Engineer: The target is a DUF4240 domain-containing protein from Pseudomonadota, possibly one domain of it: MKENEFWGIIDRSNDQDDFEKEILEYLCTLSTNSIIQFQNEFLSVMSCAHQFRLLEANFIISSYVSDDVFYSFRAWLISKGSEKYSKALEDPETIAEWLKTDEVENIYYSKISQLAETAFLANGENADNFFESIIYPEDPRMVIKWPESKEEFRRKYPKLVSKYWNQKLINELH

The starting binder is a nanobody, numbered sequentially rather than by an antibody scheme: QVQLQESGGGLVQPGGSLRLSCAASGTILLILTLGWYRQAPGKERELVASIELFGDTDYAESVEGRFTISRDNVKNTLYLQMNSLKPEDTAMYYCRDEYSGSWGQGTQVTVSS

Modelled complex:
């Protein structure tokens, strides 16, 4: 599966209310080899988003970051479609143009990273065969040098800082 | 998830000093706000002090001027310097990552003659 085919799947469903369900249903119609290729391309696109500028954006939006938080943030960004993904890689400030403050917690509820496995298992396949068939790319090296002040963050990301800085995550679940 | 570990508690006499530490471990890369809380027997857990990434602090009135919160952002370590300790400061002290909501296991501070 080539990258344009991958994005074709994501972008076709992106404007639906339950788009992750639509993607899952479509993946369930594919061969197990095509499901594996979808996951391989997803991981490749994830690796391309392994960039310090996106980590800085994630921190401003969510007020803390870890490897797991950054993984979830990048997966969620992919789920938003090729245009938003591509623009955010060029300039993370573009995220502030469409991400509403009351939707920040929704970043961490995306299931996009799990859909290929779910579809593979739904075809009666073994989970071990799924993980043995996946190609895990090596993430690019990322030089982590955090800004040393809020003013430096604001100078670098004025729209993100103005919109999200110090916003607490809503107390999780009830 | 963040794992927080407090240390530096103990038994001291009134007017004494202690320095608490909280080390964050795991895959944590950066945390905006860290806090110290305390809980005396039979009481609710209360905020003692908080510190934001770049040094902005907030203190409970009962400790202001006696306690100093600080942090090391390279080590992701939180500190509480406690001076002029009083018997009413006796409690289990906890650190917290304010945004993930994670708590440490606590360190006991006991102030008695």
């Amino acid at each position: 599966m080539k990258e344009n085919e991958f994005w074709g799947i994501i972008d076709r469903s992106n404007d639906q209310d339950d788009f992750e369900k639509e993607i899952l249903e479509y993946l369930c119609t594919l061969s197990t080899n095509s499901i594996i290729q979808f996951q391989n391309e997803f991981l490749s696109v994830m690796s391309c988003a392994h960039q310090f500028r996106l980590l800085e954006a994630n921190f401003i939006i969510s007020s803390y970051v870890s490897d797991d938080v950054f993984y979830s943030f990048r997966a969620w960004l992919i789920s938003k479609g090729s245009e938003k993904y591509s623009k955010a890689l060029e300039d993370p400030e573009t995220i502030a143009e469409w991400l509403k403050t009351d939707e920040v917690e929704n970043i961490y509820y995306s299931k996009i990273s799990q859909l290929a496995e779910t579809a593979f298992l739904a075809n009666g396949e073994n989970a071990d065969n799924f993980f043995e068939s996946i190609i895990y790319p090596e993430d690019p090296r990322m030089v982590i040098k955090w800004p040393e002040s809020k003013e430096e963050f604001r100078r670098k990301y004025p729209k993100l800082v103005s919109k999200y800085w110090n916003q607490k995550l809503i107390n999780e679940l009830h | 998830q963040v794992q927080l570990q407090e240390s530096g508690g103990g038994l001291v006499q009134p007017g004494g000093s202690l320095r608490l530490s909280c080390a964050a471990s795991g895959t944590i890369l950066l945390i905006l706000t860290l806090g110290w809380y305390r809980q005396a027997p039979g009481k609710e857990r209360e905020l003692v002090a908080s510190i934001e990434l770049f040094g902005d602090t907030d203190y409970a009135e009962s400790v202001e001027g006696r306690f100093t919160i600080s942090r090391d952002n390279v080590k992701n370590t939180l500190y509480l310097q406690m001076n002029s300790l009083k018997p009413e400061d006796t409690a289990m002290y906890y650190c917290r990552d304010e945004y993930s909501g994670s708590w440490g296991q606590g360190t006991q501070v006991t102030v008695s003659s």

Where does it sit?

Analyst: Its CDR1 runs along the target's Ser63 to Asp67, pairing backbone to backbone and laying leucines against Phe59 and Trp146. CDR2 reaches toward the target's Phe153 and Trp165, and CDR3 lies by its Tyr64. All structures and outcomes here are computer predictions, not measurements. Each mutant is compared with the reference, the best design so far. Replacements are in the binder, and the residues they touch are the target's.

Engineer: Take Leu32Gln with Leu53Met. Both leucines rest on Phe59, and Leu32 also meets Trp165, Asn166 and Ser63, where it makes a backbone hydrogen bond.

Analyst: This mutant ranks far worse, with no reliable placement on the target. A polar amide may be unwelcome among those aromatic rings, though the methionine could also contribute.

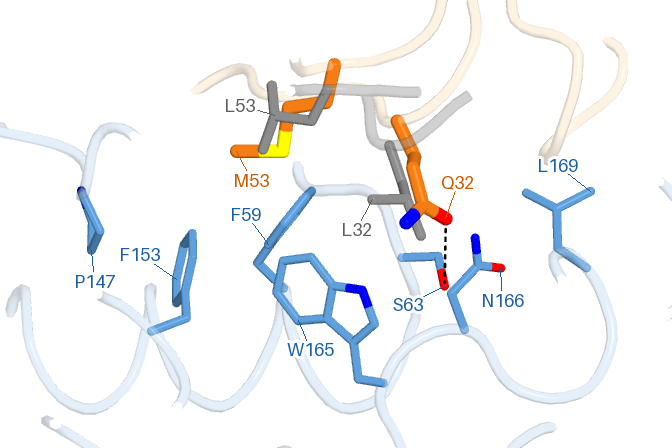
Leu32Gln and Leu53Met near Phe59, Ser63 and Trp165, with old side chains gray, new ones orange and target residues blue. Here and below, any dashes link polar atoms that lie close in one sampled model; the text goes by what most predictions agree on, which may be fewer bonds.

Engineer: What about Leu30Gly with Asp56Glu? Leu30 lies against Phe59 and Trp146 and bonds to Val65's backbone, while Asp56 has no consistent partner.

Analyst: The ranking is far worse, and the pose is uncertain. Glycine removes a hydrophobic side chain and loosens the backbone, making it the likelier cause, but the replacements aren't separated.

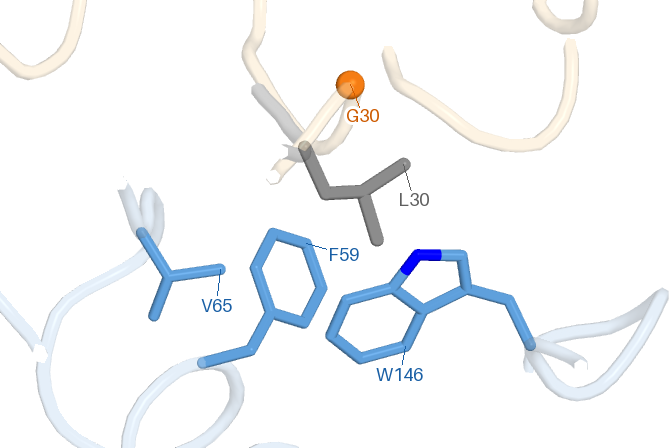
Leu30Gly laid onto the earlier pose, beside Phe59, Val65 and Trp146.

Engineer: And Ile28Leu? The isoleucine only grazes Val65 and Ser66.

Analyst: It ranks better and becomes the reference. Leucine reaches Leu55, Asp67, Met142 and Ile144, although the binder's Tyr99 loses a hydrogen bond to Asn166. Branching farther from the backbone probably lets it settle into this largely hydrophobic patch.

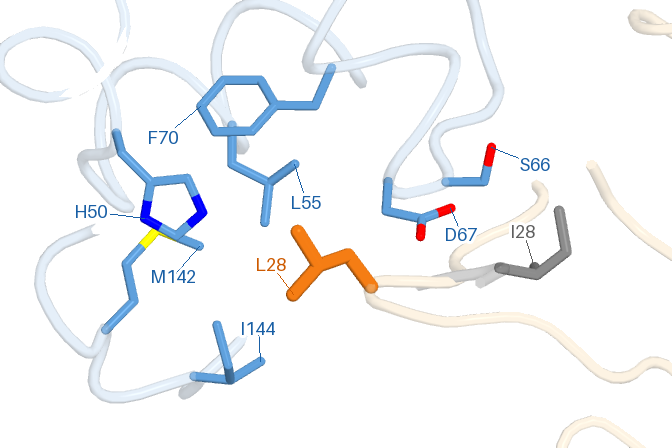
Ile28Leu among Leu55, Asp67, Met142 and Ile144, with the old binder laid onto the new pose.

Engineer: Ser50 in CDR2 has no steady contact. What does Ser50Asn do?

Analyst: The ranking is about level, so serine stays. Asparagine finds no lasting partner either.

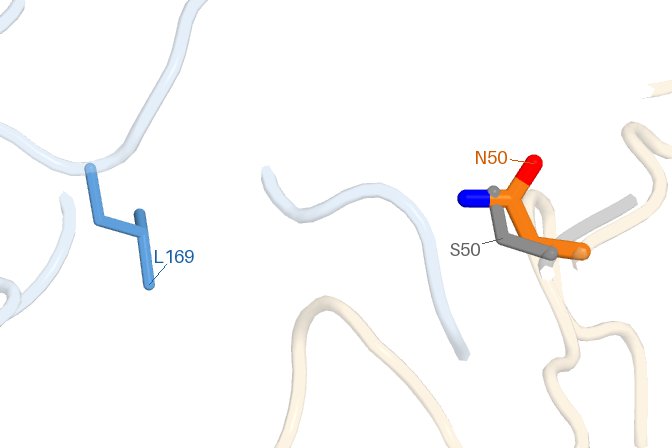
Ser50Asn near Leu169.

Engineer: How about Leu32Val, where leucine touches Phe59, Ser63 and Trp165?

Analyst: That ranks far worse. Valine keeps Phe59 and meets Leu169 and Leu173, but loses Trp165 and the backbone bond to Ser63. Being hydrophobic seems insufficient here without leucine's length and shape.

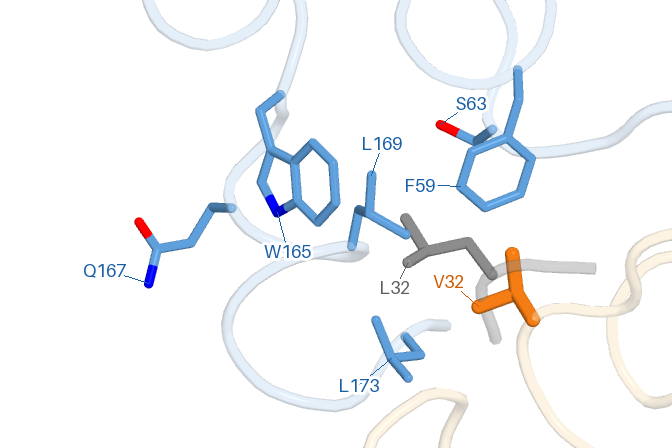
Leu32Val with Phe59, Ser63, Trp165, Leu169 and Leu173.

Engineer: Consider Leu29Phe with Tyr99Phe. Leu29 now just brushes Val65 and Ser66, and Tyr99 lies against Ser63, Tyr64 and Leu169.

Analyst: Together they rank far worse. Phe29 rests on Ser66, while Phe99 keeps the tyrosine's partners and adds Asn166 and Lys168. Those contacts don't explain the drop.

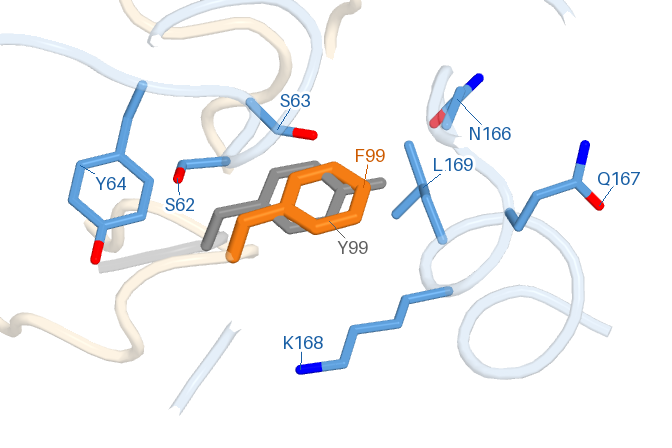
Tyr99Phe beside Ser63, Tyr64, Asn166, Lys168 and Leu169.

Engineer: Phe54 spreads across Glu148, Ser149, Lys150, Phe153 and Trp165. How does Phe54Glu fare?

Analyst: It ranks worse. Glutamate holds only Ser149. A charged group presumably cannot replace a ring's packing against the aromatic side chains, even with Lys150 nearby.

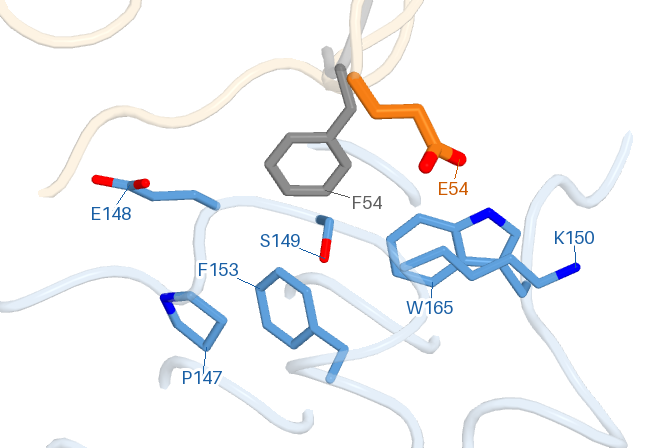
Phe54Glu by Glu148, Ser149, Lys150, Phe153 and Trp165.

Engineer: What of Leu28Phe with Leu30Ile? Leu28 touches Leu55, Asp67, Met142 and Ile144, and Leu30 touches Phe59, Trp146 and Val65's backbone.

Analyst: The pair ranks far worse. Both keep their partners and Phe28 adds Ser66, while the binder's Tyr99 trades packing on Tyr64 for a bond to Asn166. The cause is unclear, though either the bulkier ring or isoleucine's branching could strain the loop.

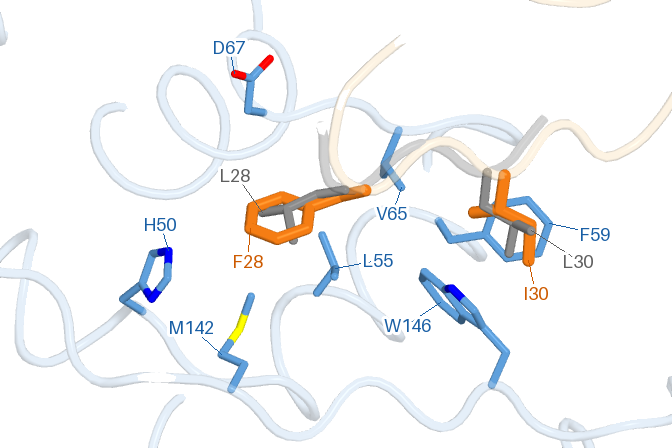
Leu28Phe and Leu30Ile near Leu55, Phe59, Met142 and Trp146.

Engineer: In CDR3, Asp97 hardly reaches Tyr64. What happens with Asp97Phe?

Analyst: The mutant ranks better and takes over as the reference. Phenylalanine packs against Tyr64, and the pose shifts so that the binder's Val2 and Ile31 join it, while its Thr33 meets Leu169. Some contacts go, including that of the binder's Leu28 with Leu55. A nonpolar cluster likely suits the tyrosine ring more than a carboxylate does.

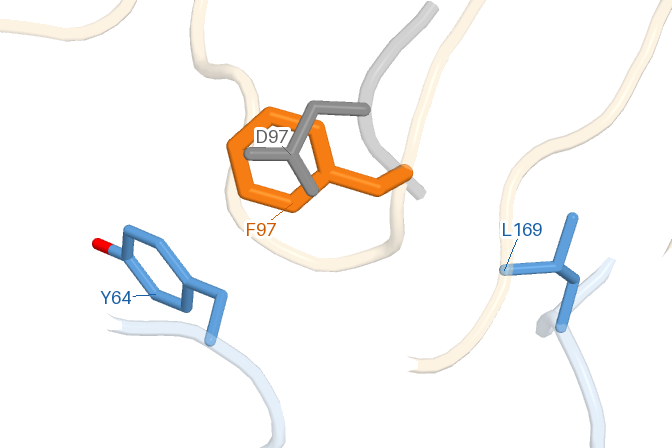
Asp97Phe with Tyr64 and Leu169.

Engineer: And Leu34Met, at a residue that skims Leu169?

Analyst: There is little change in rank, and leucine is retained. Methionine makes the same glancing contact, which suggests a peripheral position.

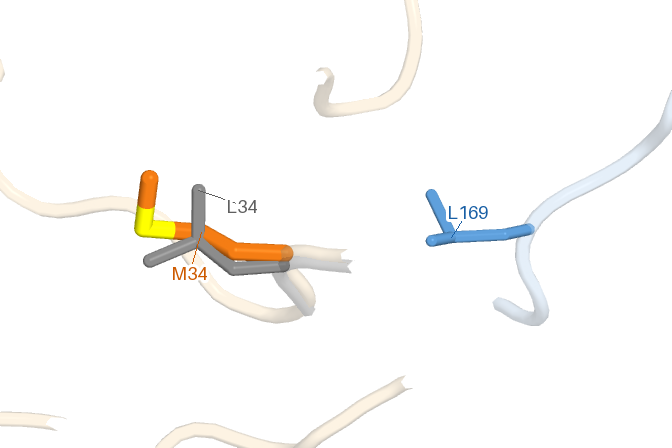
Leu34Met near Leu169.

Engineer: Now take Thr27Asn with Glu98Tyr. Thr27 leans on Asp67 and pairs with its backbone, and Glu98 touches Ile170.

Analyst: This combination ranks better, so both replacements enter the reference. Asn27 keeps the backbone pairing and adds another hydrogen bond to Asp67. Tyr98 covers Leu173 as well as Ile170. The binder's Tyr37 also gains Asn171 and its Tyr99 gains Glu105, while its Leu28 leaves Met142. An amide beside an acid and a ring on aliphatic side chains both make chemical sense, but their shares are unknown.

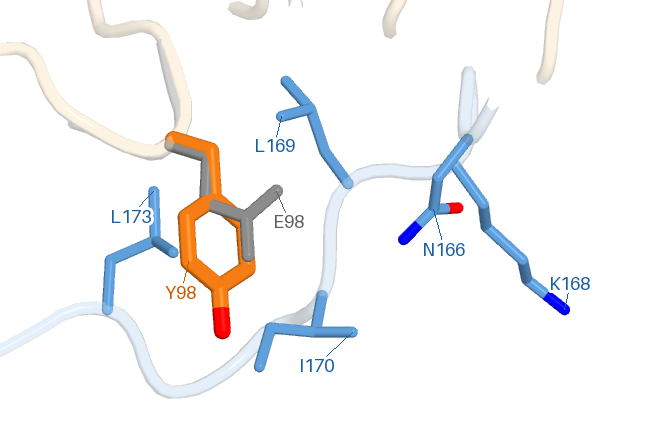
Glu98Tyr alongside Leu169, Ile170 and Leu173.

Engineer: Suppose two positions revert, with Leu28Ile and Tyr98Glu. Leu28 now sits on Ser66 and Asp67, and Tyr98 on Ile170 and Leu173.

Analyst: The result ranks far worse. Ile28 only grazes Val65 and Ser66, and Glu98 scarcely meets Ser63, Asn166 and Ile170. The binder's Leu29 gains contacts with Leu55 and Val65, but its framework loses some with Asn171 and Leu173. Weaker packing at both positions is a plausible cause.

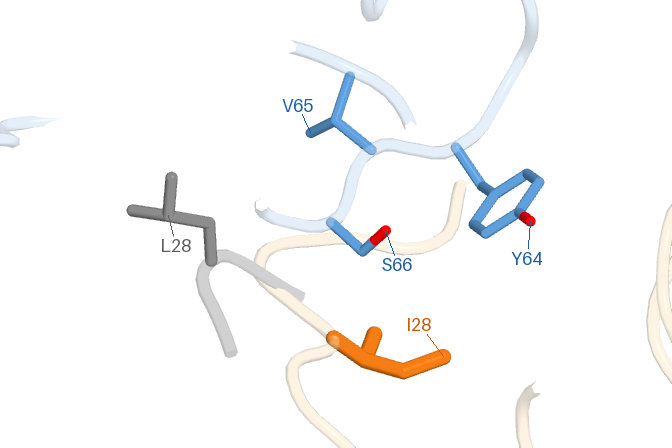
Leu28Ile by Val65 and Ser66, with the old binder laid onto the new pose.

Engineer: What does Leu32Asn do? The leucine contacts Phe59, Ser63, Trp165 and Gln167.

Analyst: It ranks far worse. Asparagine keeps all but Gln167, including the backbone bond, while the binder's Leu28 and Tyr37 lose packing. Its shape resembles leucine's, so the likely cost is burying a polar group against aromatic rings.

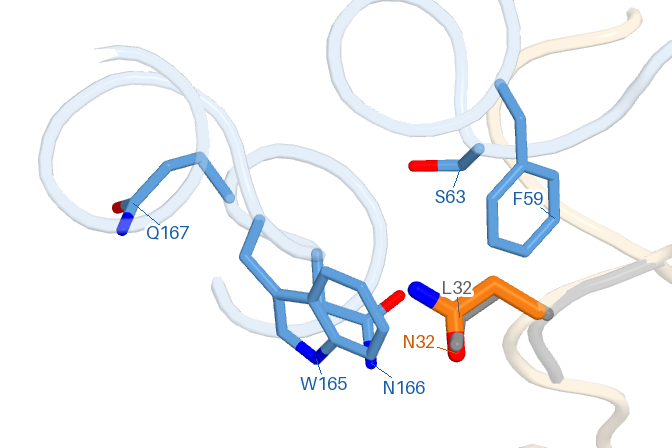
Leu32Asn among Phe59, Ser63, Trp165 and Gln167.

Engineer: Next door, Ile31 rests on Tyr64. How about Ile31Gln?

Analyst: A far worse ranking follows. Glutamine still touches Tyr64, but the binder's Leu32 loses Gln167 and its Ser50 loses Leu169. The amide may disturb the nonpolar cluster around the tyrosine.

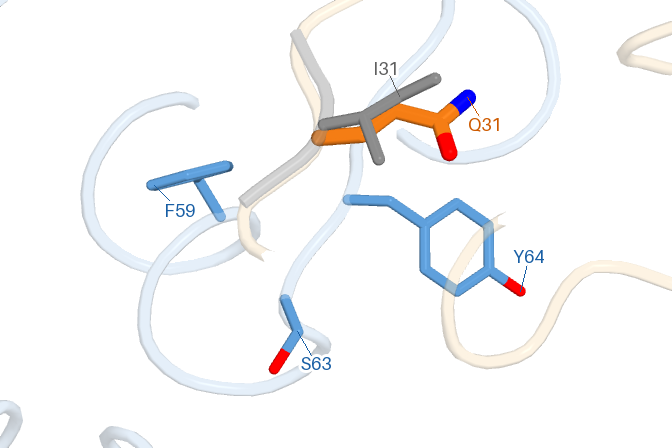
Ile31Gln with Phe59, Ser63 and Tyr64.

Engineer: And Leu28Thr, replacing the leucine on Ser66 and Asp67?

Analyst: That one ranks worse. Threonine makes only light contact with Val65 and Ser66, and the binder's Asn27 loses its extra bond to Asp67. As with isoleucine, the binder's Leu29 moves onto Leu55 and Val65. Both substitutes branch next to the backbone, which may seat the loop differently.

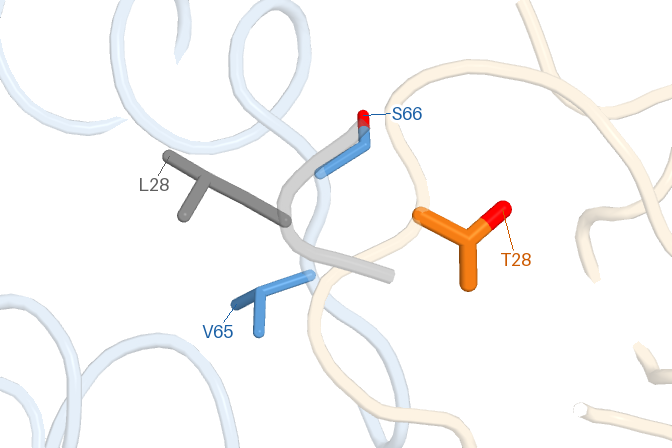
Leu28Thr near Val65 and Ser66, with the old binder laid onto the new pose.

Engineer: Consider Leu32Thr with Phe54Ser. Both original residues touch Trp165, with Leu32 also on Phe59, Ser63 and Gln167, and Phe54 on Glu148 to Lys150 and Phe153.

Analyst: The mutant ranks far worse, and no dependable pose emerges. Small polar side chains probably leave the aromatic surface poorly covered, though the loss can't be divided between them.

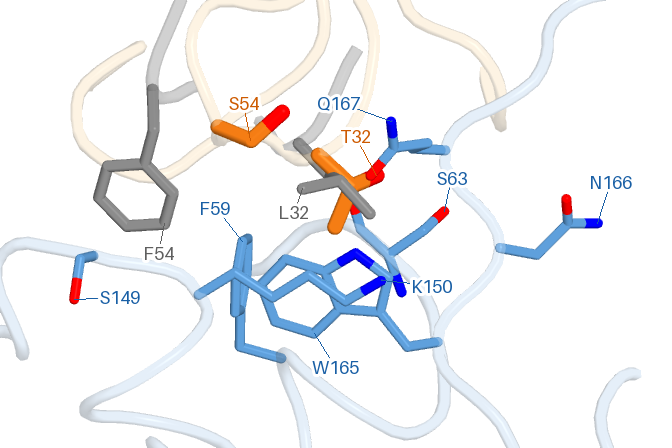
Leu32Thr and Phe54Ser laid onto the earlier pose, near Phe59, Lys150 and Trp165.

Engineer: What about Leu29Asp with Tyr99Val? Leu29 brushes Val65, and Tyr99 lies on Tyr64 and Glu105.

Analyst: They rank far worse. Asp29 touches Val65 and Ser66 but brings a negative charge close to Asp67, and Val99 keeps only Tyr64. The pose shifts, and despite new hydrogen bonds elsewhere, the binder's Asn27 loses Asp67 entirely. Repulsion could be responsible, as could the missing ring.

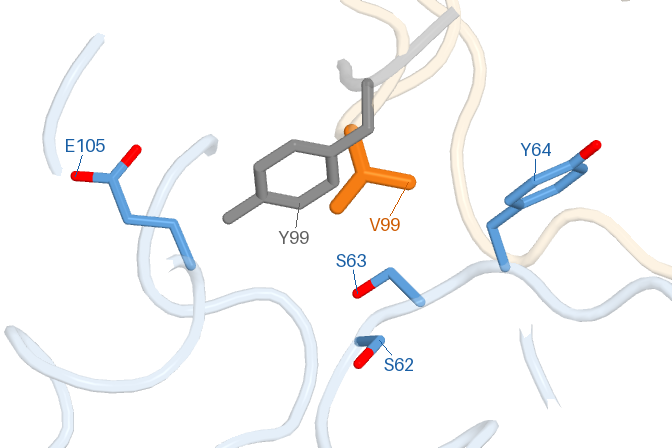
Tyr99Val beside Ser63, Tyr64 and Glu105.

Engineer: Which design comes out best overall?

Analyst: The one carrying Thr27Asn, Ile28Leu, Asp97Phe and Glu98Tyr. It ranks far better than the start, with a confidently predicted interface.

Its sequence is: QVQLQESGGGLVQPGGSLRLSCAASGNLLLILTLGWYRQAPGKERELVASIELFGDTDYAESVEGRFTISRDNVKNTLYLQMNSLKPEDTAMYYCRFYYSGSWGQGTQVTVSS

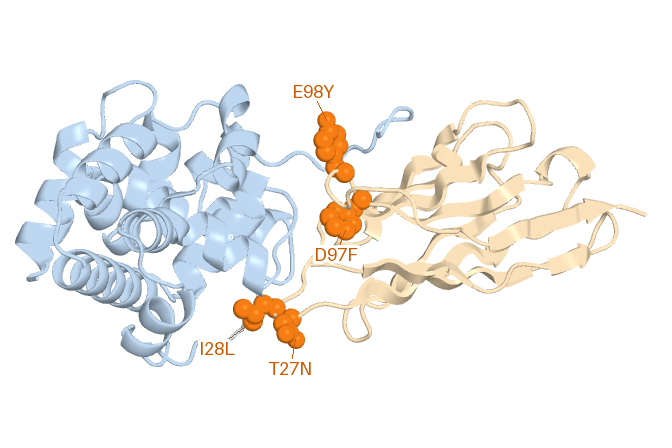
The whole final complex, with the target pale blue, the binder pale orange and side chains that differ from the start as orange spheres.

Engineer: So what does this target want from a binder?

Analyst: The predictions favor a CDR1 that pairs with the backbone of the target's Ser63, Val65 and Asp67 and presents well-fitted hydrophobic side chains. In the binder, that means leucine at 28 and especially at 32, where it meets the target's Phe59 and Trp165. Leucine at 30 also looks important, though it only changes alongside other replacements.

They also favor a ring at binder position 54 against the target's Phe153 and Trp165, and nonpolar Ile31 and Phe97 around the target's Tyr64. The binder's Asn27 and Tyr98 help as a pair, supplying a hydrogen bond to the target's Asp67 and cover for its Ile170 and Leu173. Binder positions 34 and 50 seem indifferent to the modest changes tried.

The things to avoid are polar side chains at binder positions 31, 32 and 54, branching next to the backbone at 28 or 32, and possibly an acid near the target's Asp67. Even a swap between similar hydrophobic residues can be costly in these predictions, so shape needs as much attention as polarity.